Q: The target is a bacterial cytidine deaminase: MTEPTLDDYKTLLAAAEAVKERAYAPYSRFRVGAAVLAKSGVSYSGCNVENVSFGLTLCAERVALASAVAAGEREFLAVAIATDKDEPVSPCGACRQVLAEFGGDMVVVLPGKNGPTLRPLDSLLPSGFGPADLPPPGGAPPPKE

The starting design is a 65-residue minibinder: NEYIGLYIYIFIHEYYNSKNPADTEEFKRELEEDGITPEEFFEELIKVAPKKAEEIEAIKKRFLQ

Structure prediction before any mutation:
Amino acid sequence: MTEPTLDDYKTLLAAAEAVKERAYAPYSRFRVGAAVLAKSGVSYSGCNVENVSFGLTLCAERVALASAVAAGEREFLAVAIATDKDEPVSPCGACRQVLAEFGGDMVVVLPGKNGPTLRPLDSLLPSGFGPADLPPPGGAPPPKE
Amino acid sequence: NEYIGLYIYIFIHEYYNSKNPADTEEFKRELEEDGITPEEFFEELIKVAPKKAEEIEAIKKRFLQ
């Protein structure tokens, strides 16, 4: 698959919506589903799996990506994210970094009033500190969008 | 409050392991923008994880300093 169509993005978002229903979220009661689209054209789904030791919680995006990698995938075109909110909710910072390992040009597919909202993963990454910045820049992480 | 579940999710994923005091102040501000006091938030968090109440109280004290 070389470039996803709008219908491919809608299908991916529908997969994220479906797997969201299976989330294990007894602490937040906030369900998140994710689906990643590999370059092969195969999609892989995951949902959040919470733990009472909160630091062991797995986000939906990480579960979906890990499933794809375990199936032999290494190249990804898009990730769709669906939540219990009607408004789009961006991936958390840790999951943005996990996804970015596989390429910042991945498209993030979010729900929208007039169809899917598409954002490049790079547009969601924190401001970078480059190796050539001396002295180091003083800065906070970007505000949540 | 309809946002409490979202904020528990955000806390678990973004703020629980943070060592940066600016993250604490940002979280407090976000809660109040959606009409949730930090005290309300931590009360609700204890209700969903009562076996962790002592740990959550310790986190709450750091948040409210």

How does it sit?

A: These structures are predictions, and every binding outcome is inferred from them without measurement. The binder's first helix supplies most of the interface. Its Leu6 and Tyr9 lie against target Phe30, its His13 meets target Thr57 and Cys59, and its Glu14 hydrogen-bonds to the backbone of target Gly93. Binder Phe11, Ile12, Tyr16, Leu45 and Ala49 gather around target Phe54, while binder Val48 and Ala49 rest on target Tyr27.

Q: What does p.Leu6Met/p.Ile36Val do to the binder?

A: Predicted stability is essentially unchanged, so the starting design remains the current lead. In the first helix, the longer Met6 keeps target Phe30 and also reaches target Lys85. Binder loop position 36 has no lasting target contact with either side chain.

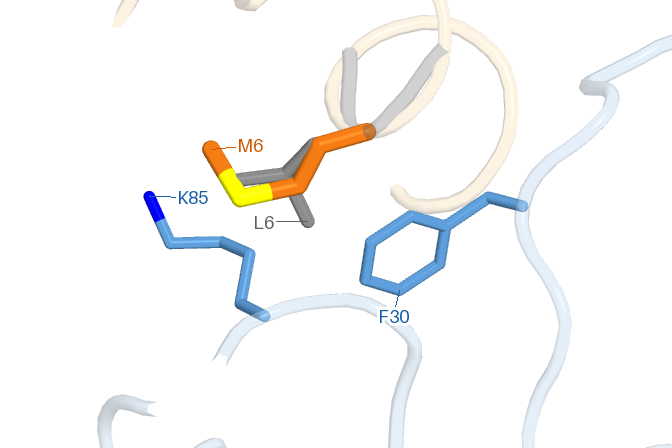
Binder p.Leu6Met beside target Phe30 and Lys85, with the old side chain gray, the new one orange and target residues blue. Here and below, any dashes link polar atoms that lie close in one sampled model; a bond that most other predictions lack is treated as absent in the text.

Q: And p.Gly5Val/p.Tyr9Met/p.His13Val?

A: The calculation strongly disfavors it and finds no reliable placement. All three sites are in the binder's first helix, where Gly5 grazes target Ser28 and Phe30 and Tyr9 covers target Phe30 and Val32. Crowding at position 5 or losing that aromatic ring could be responsible, as could replacing His13.

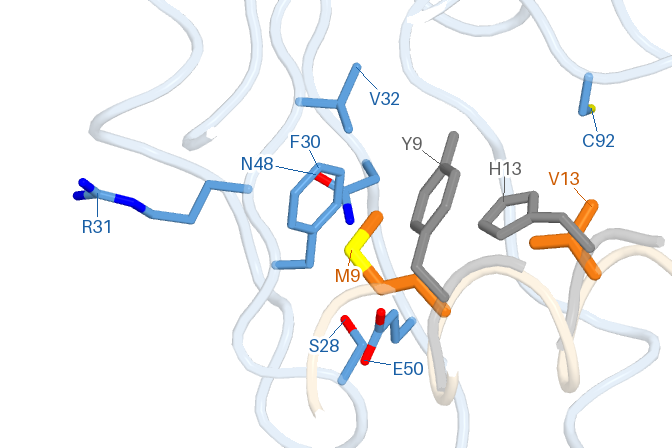
Binder p.Tyr9Met/p.His13Val, laid onto the earlier pose, near target Phe30, Val32 and Cys92.

Q: What about p.His13Asn/p.Lys52Ile?

A: This step is predicted to stabilize the complex and becomes the current lead. The binder shifts, and its smaller Asn13 touches target Cys92 instead of Thr57 and Cys59. Binder Ile52, in a loop, keeps target Val52 and adds Phe54. A hydrophobic side chain plausibly suits that nonpolar patch better than lysine, though neither mutation appears alone.

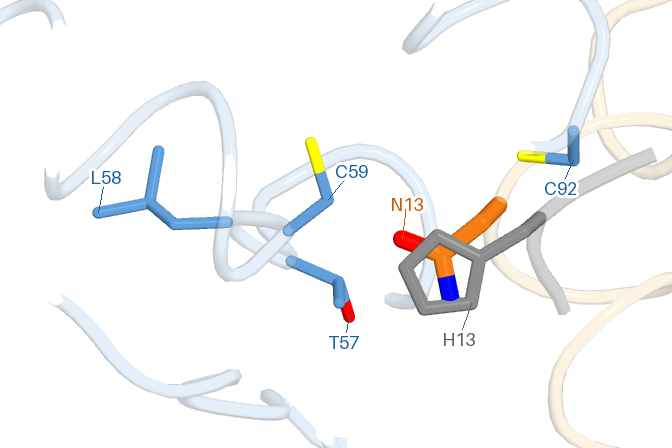
Binder p.His13Asn among target Thr57, Cys59 and Cys92.

Q: How does p.Gly5His/p.Ile12Leu/p.Asn13His fare?

A: It is heavily disfavored, with no dependable pose. It adds bulk at binder position 5, reshapes the side chain that meets target Phe54 and Thr57, and restores histidine at 13. The starting design accommodates that histidine, so the other mutations seem likelier causes.

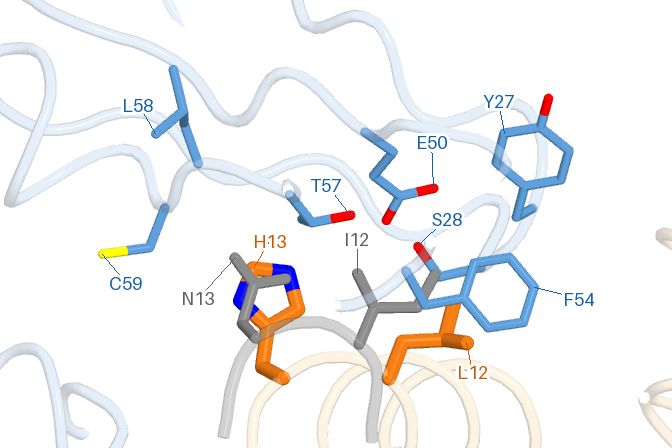
Binder p.Asn13His/p.Ile12Leu near target Phe54, Thr57 and Cys59.

Q: Next is p.Tyr9Arg/p.Phe11Val/p.Ile52Tyr.

A: The prediction is a large destabilization, and the binder's position becomes uncertain. Binder Tyr9, on target Phe30 and Val32, gives way to a charged side chain, while two binder residues on target Phe54 change size. Disturbing both hydrophobic patches may be too much.

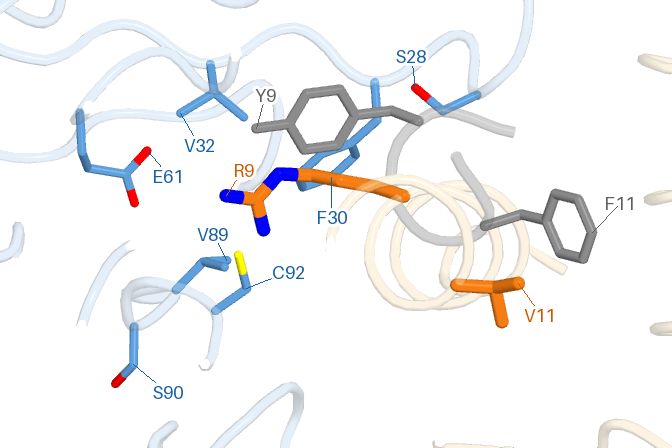
Binder p.Tyr9Arg/p.Phe11Val with target Phe30, Val32 and Cys92.

Q: What happens with p.Gly5Tyr/p.Lys19Ala/p.Ala22Ser?

A: The calculation disfavors it. Binder Tyr5 leans on target Ser28 and Arg29, where glycine makes only glancing contact with Ser28 and Phe30, and the pose moves. Binder positions 19 and 22 form no consistent target contacts. The ring may gain its packing by displacing the helix.

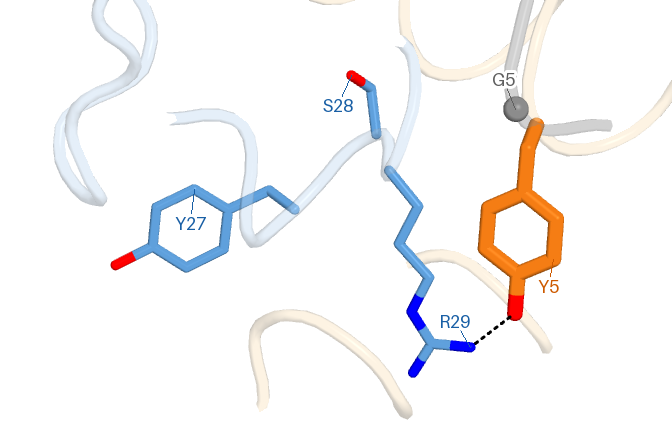
Binder p.Gly5Tyr beside target Tyr27, Ser28 and Arg29.

Q: And p.Glu2Asp/p.Tyr16Phe/p.Glu26Asp?

A: This is predicted to destabilize the complex. Without its hydroxyl, binder loop residue 16 keeps target Phe54 but loses Gly55 as the pose shifts. Binder position 2 still only brushes target Lys85, and 26 stays off the interface. The missing hydroxyl is a plausible but unproven cause.

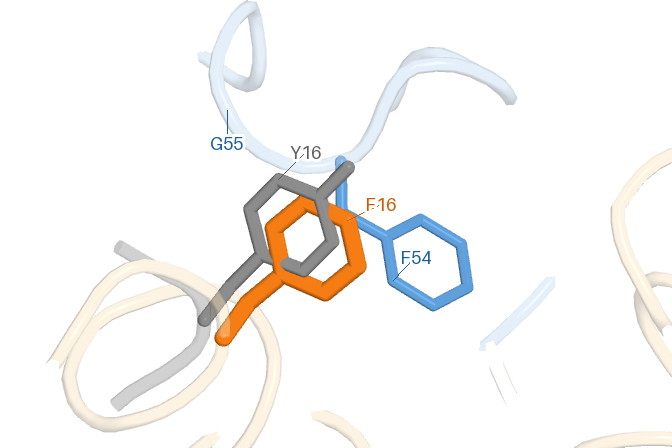
Binder p.Tyr16Phe next to target Phe54 and Gly55.

Q: What does p.Tyr3Phe/p.Val48Ile bring?

A: It is disfavored too. At the start of the binder's first helix, Tyr3 lies against target Lys85, whereas Phe3 hardly reaches it, perhaps because a polar tip suits lysine better. In the binder's third helix, Ile48 meets target Tyr27 just as valine does.

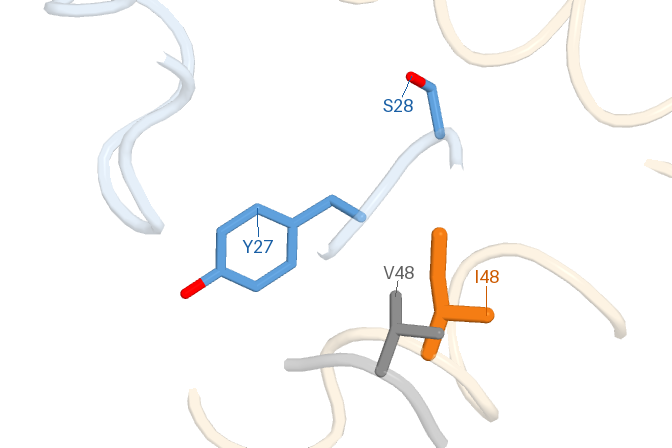
Binder p.Val48Ile by target Tyr27 and Ser28.

Q: How about p.Glu14Gln/p.Glu26Gln/p.Val48Ile?

A: A less stable complex is predicted. Binder Gln14 retains the hydrogen bond to target Gly93 but trades target Cys92 for Phe129. A neutral amide may be a weaker partner for that backbone than a carboxylate. However, binder Ile48, still on target Tyr27, recurs here and could share the blame. Binder position 26 again has no stable contact.

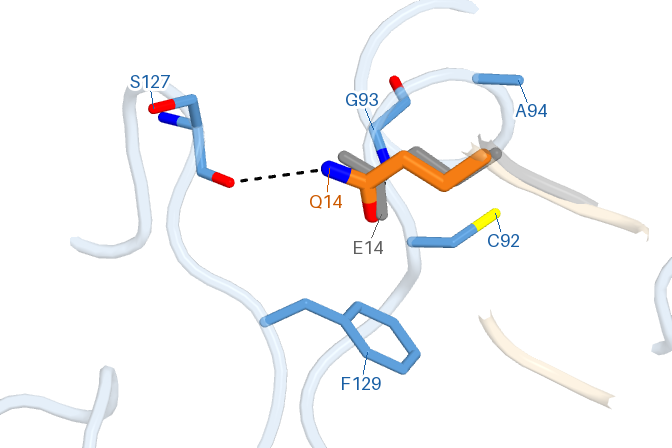
Binder p.Glu14Gln near target Cys92, Gly93 and Phe129.

Q: What follows from p.Ile8Gln/p.Phe11Glu/p.Ile52Val?

A: The calculation disfavors it sharply and cannot place the binder with confidence. Binder Ile8, on target Ser28, turns polar, and binder Ile52 shrinks. Binder Phe11 becomes an acid, which is likely costly beside the nonpolar ring of target Phe54.

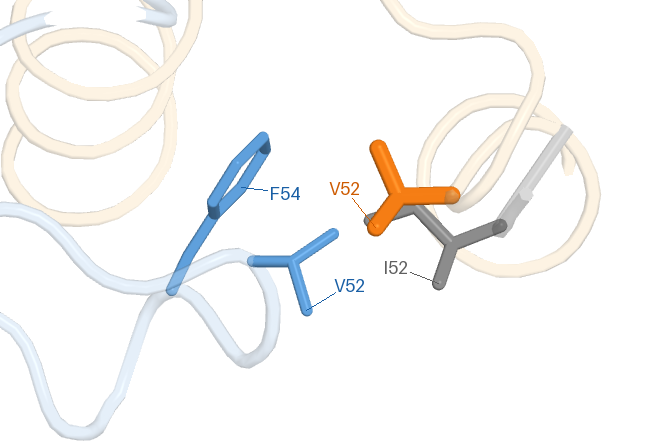
Binder p.Ile52Val, laid onto the earlier pose, beside target Val52 and Phe54.

Q: And p.Tyr3Asn/p.Lys47Arg/p.Ile56Leu?

A: The calculation favors this step, making it the current lead. Binder Asn3 replaces packing against target Lys85 with a hydrogen bond, a natural role for an amide oxygen. Binder Leu56, in the fourth helix, now grazes target Phe54. Binder Arg47 approaches the like-charged target Arg29, so the gain may come despite it.

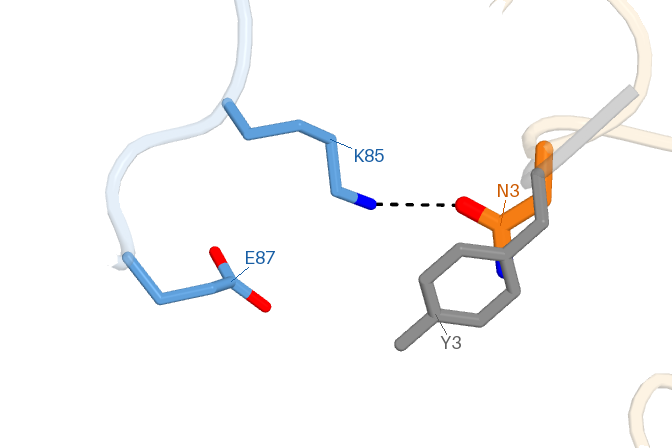
Binder p.Tyr3Asn with target Lys85 and Glu87.

Q: What about p.Ile8Arg/p.Ile12Val/p.Glu14Tyr?

A: It is predicted to destabilize the complex greatly. Binder Tyr14 lies along target Cys92, Gly93 and Ala94 but loses the Gly93 hydrogen bond. Binder Arg8 gains hydrogen bonds to the backbone of target Tyr27 and Ser28, yet brings positive charge near target Arg29. Binder Val12 keeps target Phe54 and Thr57 and adds Glu50. The lost bond and the repulsion may outweigh these additions.

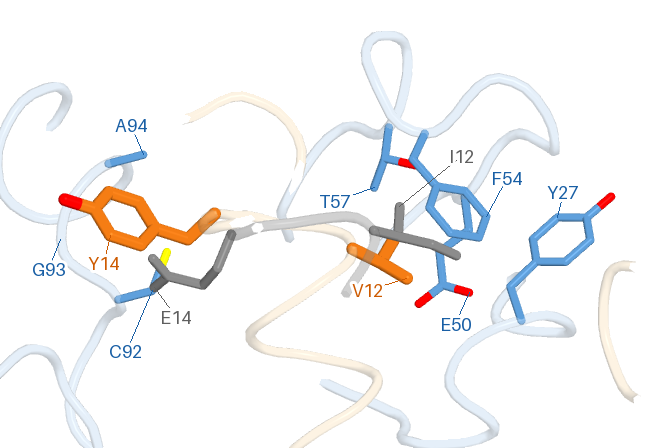
Binder p.Ile12Val/p.Glu14Tyr near target Phe54, Thr57, Cys92 and Gly93.

Q: How does p.Tyr16Arg/p.Val48Leu do?

A: It is strongly disfavored. Binder Arg16 holds target Phe54 but loses Gly55, and binder Leu48 extends from target Tyr27 to Arg29. The pose shifts, and binder Ala49 leaves target Phe54, suggesting that the cluster around that ring loosens.

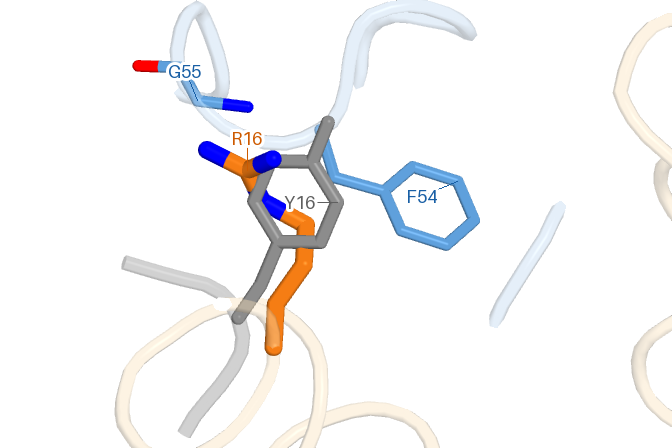
Binder p.Tyr16Arg beside target Phe54 and Gly55.

Q: Then p.Ile12Val/p.Tyr16Phe/p.Val48Ile?

A: Predicted stability falls steeply. Yet binder Val12 still meets target Phe54 and Thr57, binder Phe16 meets target Phe54 and Gly55, and binder Ile48 meets target Tyr27. With the same partners throughout, the contacts do not explain the drop.

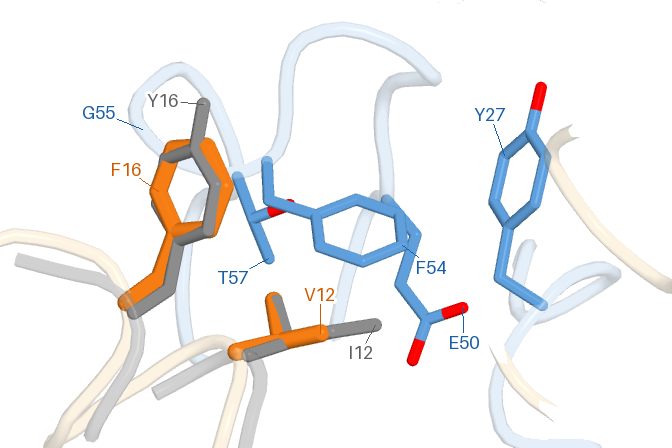
Binder p.Ile12Val/p.Tyr16Phe among target Phe54, Gly55 and Thr57.

Q: What does p.Leu6Met/p.Asn17Lys/p.Phe63Tyr do?

A: It is predicted to stabilize the complex and takes over as the current lead. Binder Met6 again spans target Phe30 and Lys85. Binder Lys17 settles against target Gly55, which the shorter asparagine only skims, while binder Tyr63 makes no lasting target contact. Met6 brings no clear gain in the first step, so Lys17 may matter more, though it is not isolated.

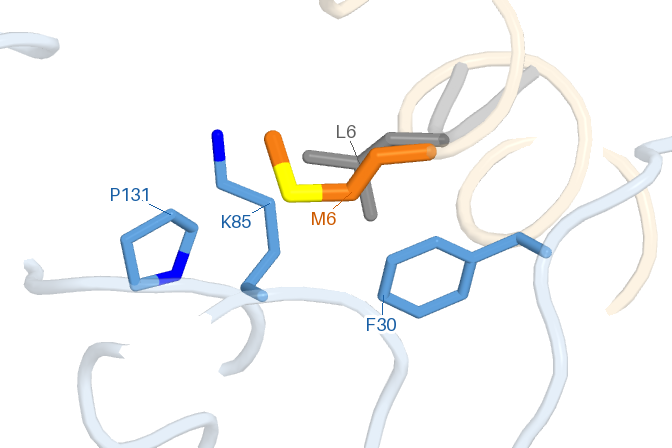
Binder p.Leu6Met with target Phe30, Lys85 and Pro131.

Q: And p.Met6Arg/p.Ile12Gln/p.Tyr16Leu?

A: The calculation disfavors it by a wide margin. Binder Arg6 loses target Lys85, and binder Leu16 loses target Gly55. Binder Gln12 hydrogen-bonds to target Glu50 and Thr57 but puts a polar group against Phe54. As the pose moves, binder Lys17 bonds to the backbone of target Thr57 and nears the like-charged target Arg62. The new hydrogen bonds apparently cannot offset the altered packing and charge.

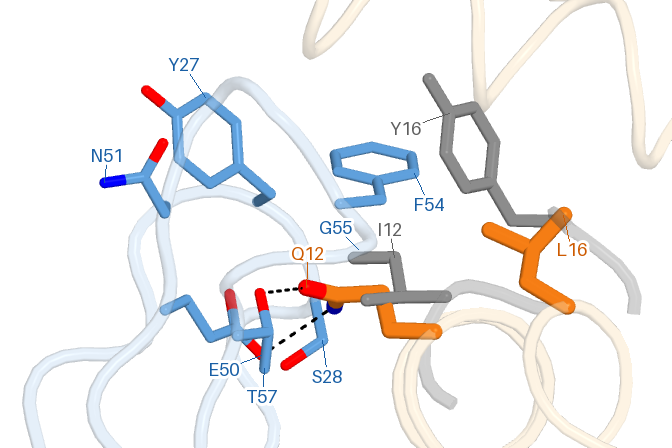
Binder p.Ile12Gln/p.Tyr16Leu near target Glu50, Phe54, Gly55 and Thr57.

Q: Which design is best overall?

A: The current lead, carrying p.Tyr3Asn/p.Leu6Met/p.His13Asn/p.Asn17Lys/p.Lys47Arg/p.Lys52Ile/p.Ile56Leu/p.Phe63Tyr, is strongly favored over the start and has a confidently predicted interface.

Its sequence is: NENIGMYIYIFINEYYKSKNPADTEEFKRELEEDGITPEEFFEELIRVAPKIAEELEAIKKRYLQ

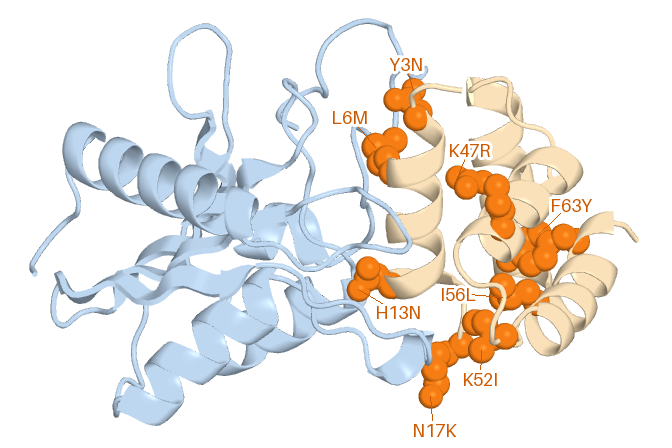
The whole final complex, with the target pale blue, the binder pale orange and side chains that differ from the start as orange spheres.

Q: What does this target want from a binder?

A: The predictions favor a hydrophobic and aromatic cradle for target Phe54, built from binder Phe11, Ile12, Tyr16, Leu45, Ala49 and Ile52. They also favor binder Tyr9 on target Phe30, Val48 on target Tyr27, and Glu14 bonded to the backbone of target Gly93. Favored steps add a small amide at binder positions 3 and 13 and a long side chain at 17.

Designs fare worse when they enlarge binder Gly5 or Val48, make binder Ile8 polar or charged, or replace binder Tyr9, Phe11, Ile12, Glu14 or Tyr16, even conservatively where that is tried. Because the mutations come in groups, these preferences are inferences, but extra contacts alone do not reliably improve predicted binding.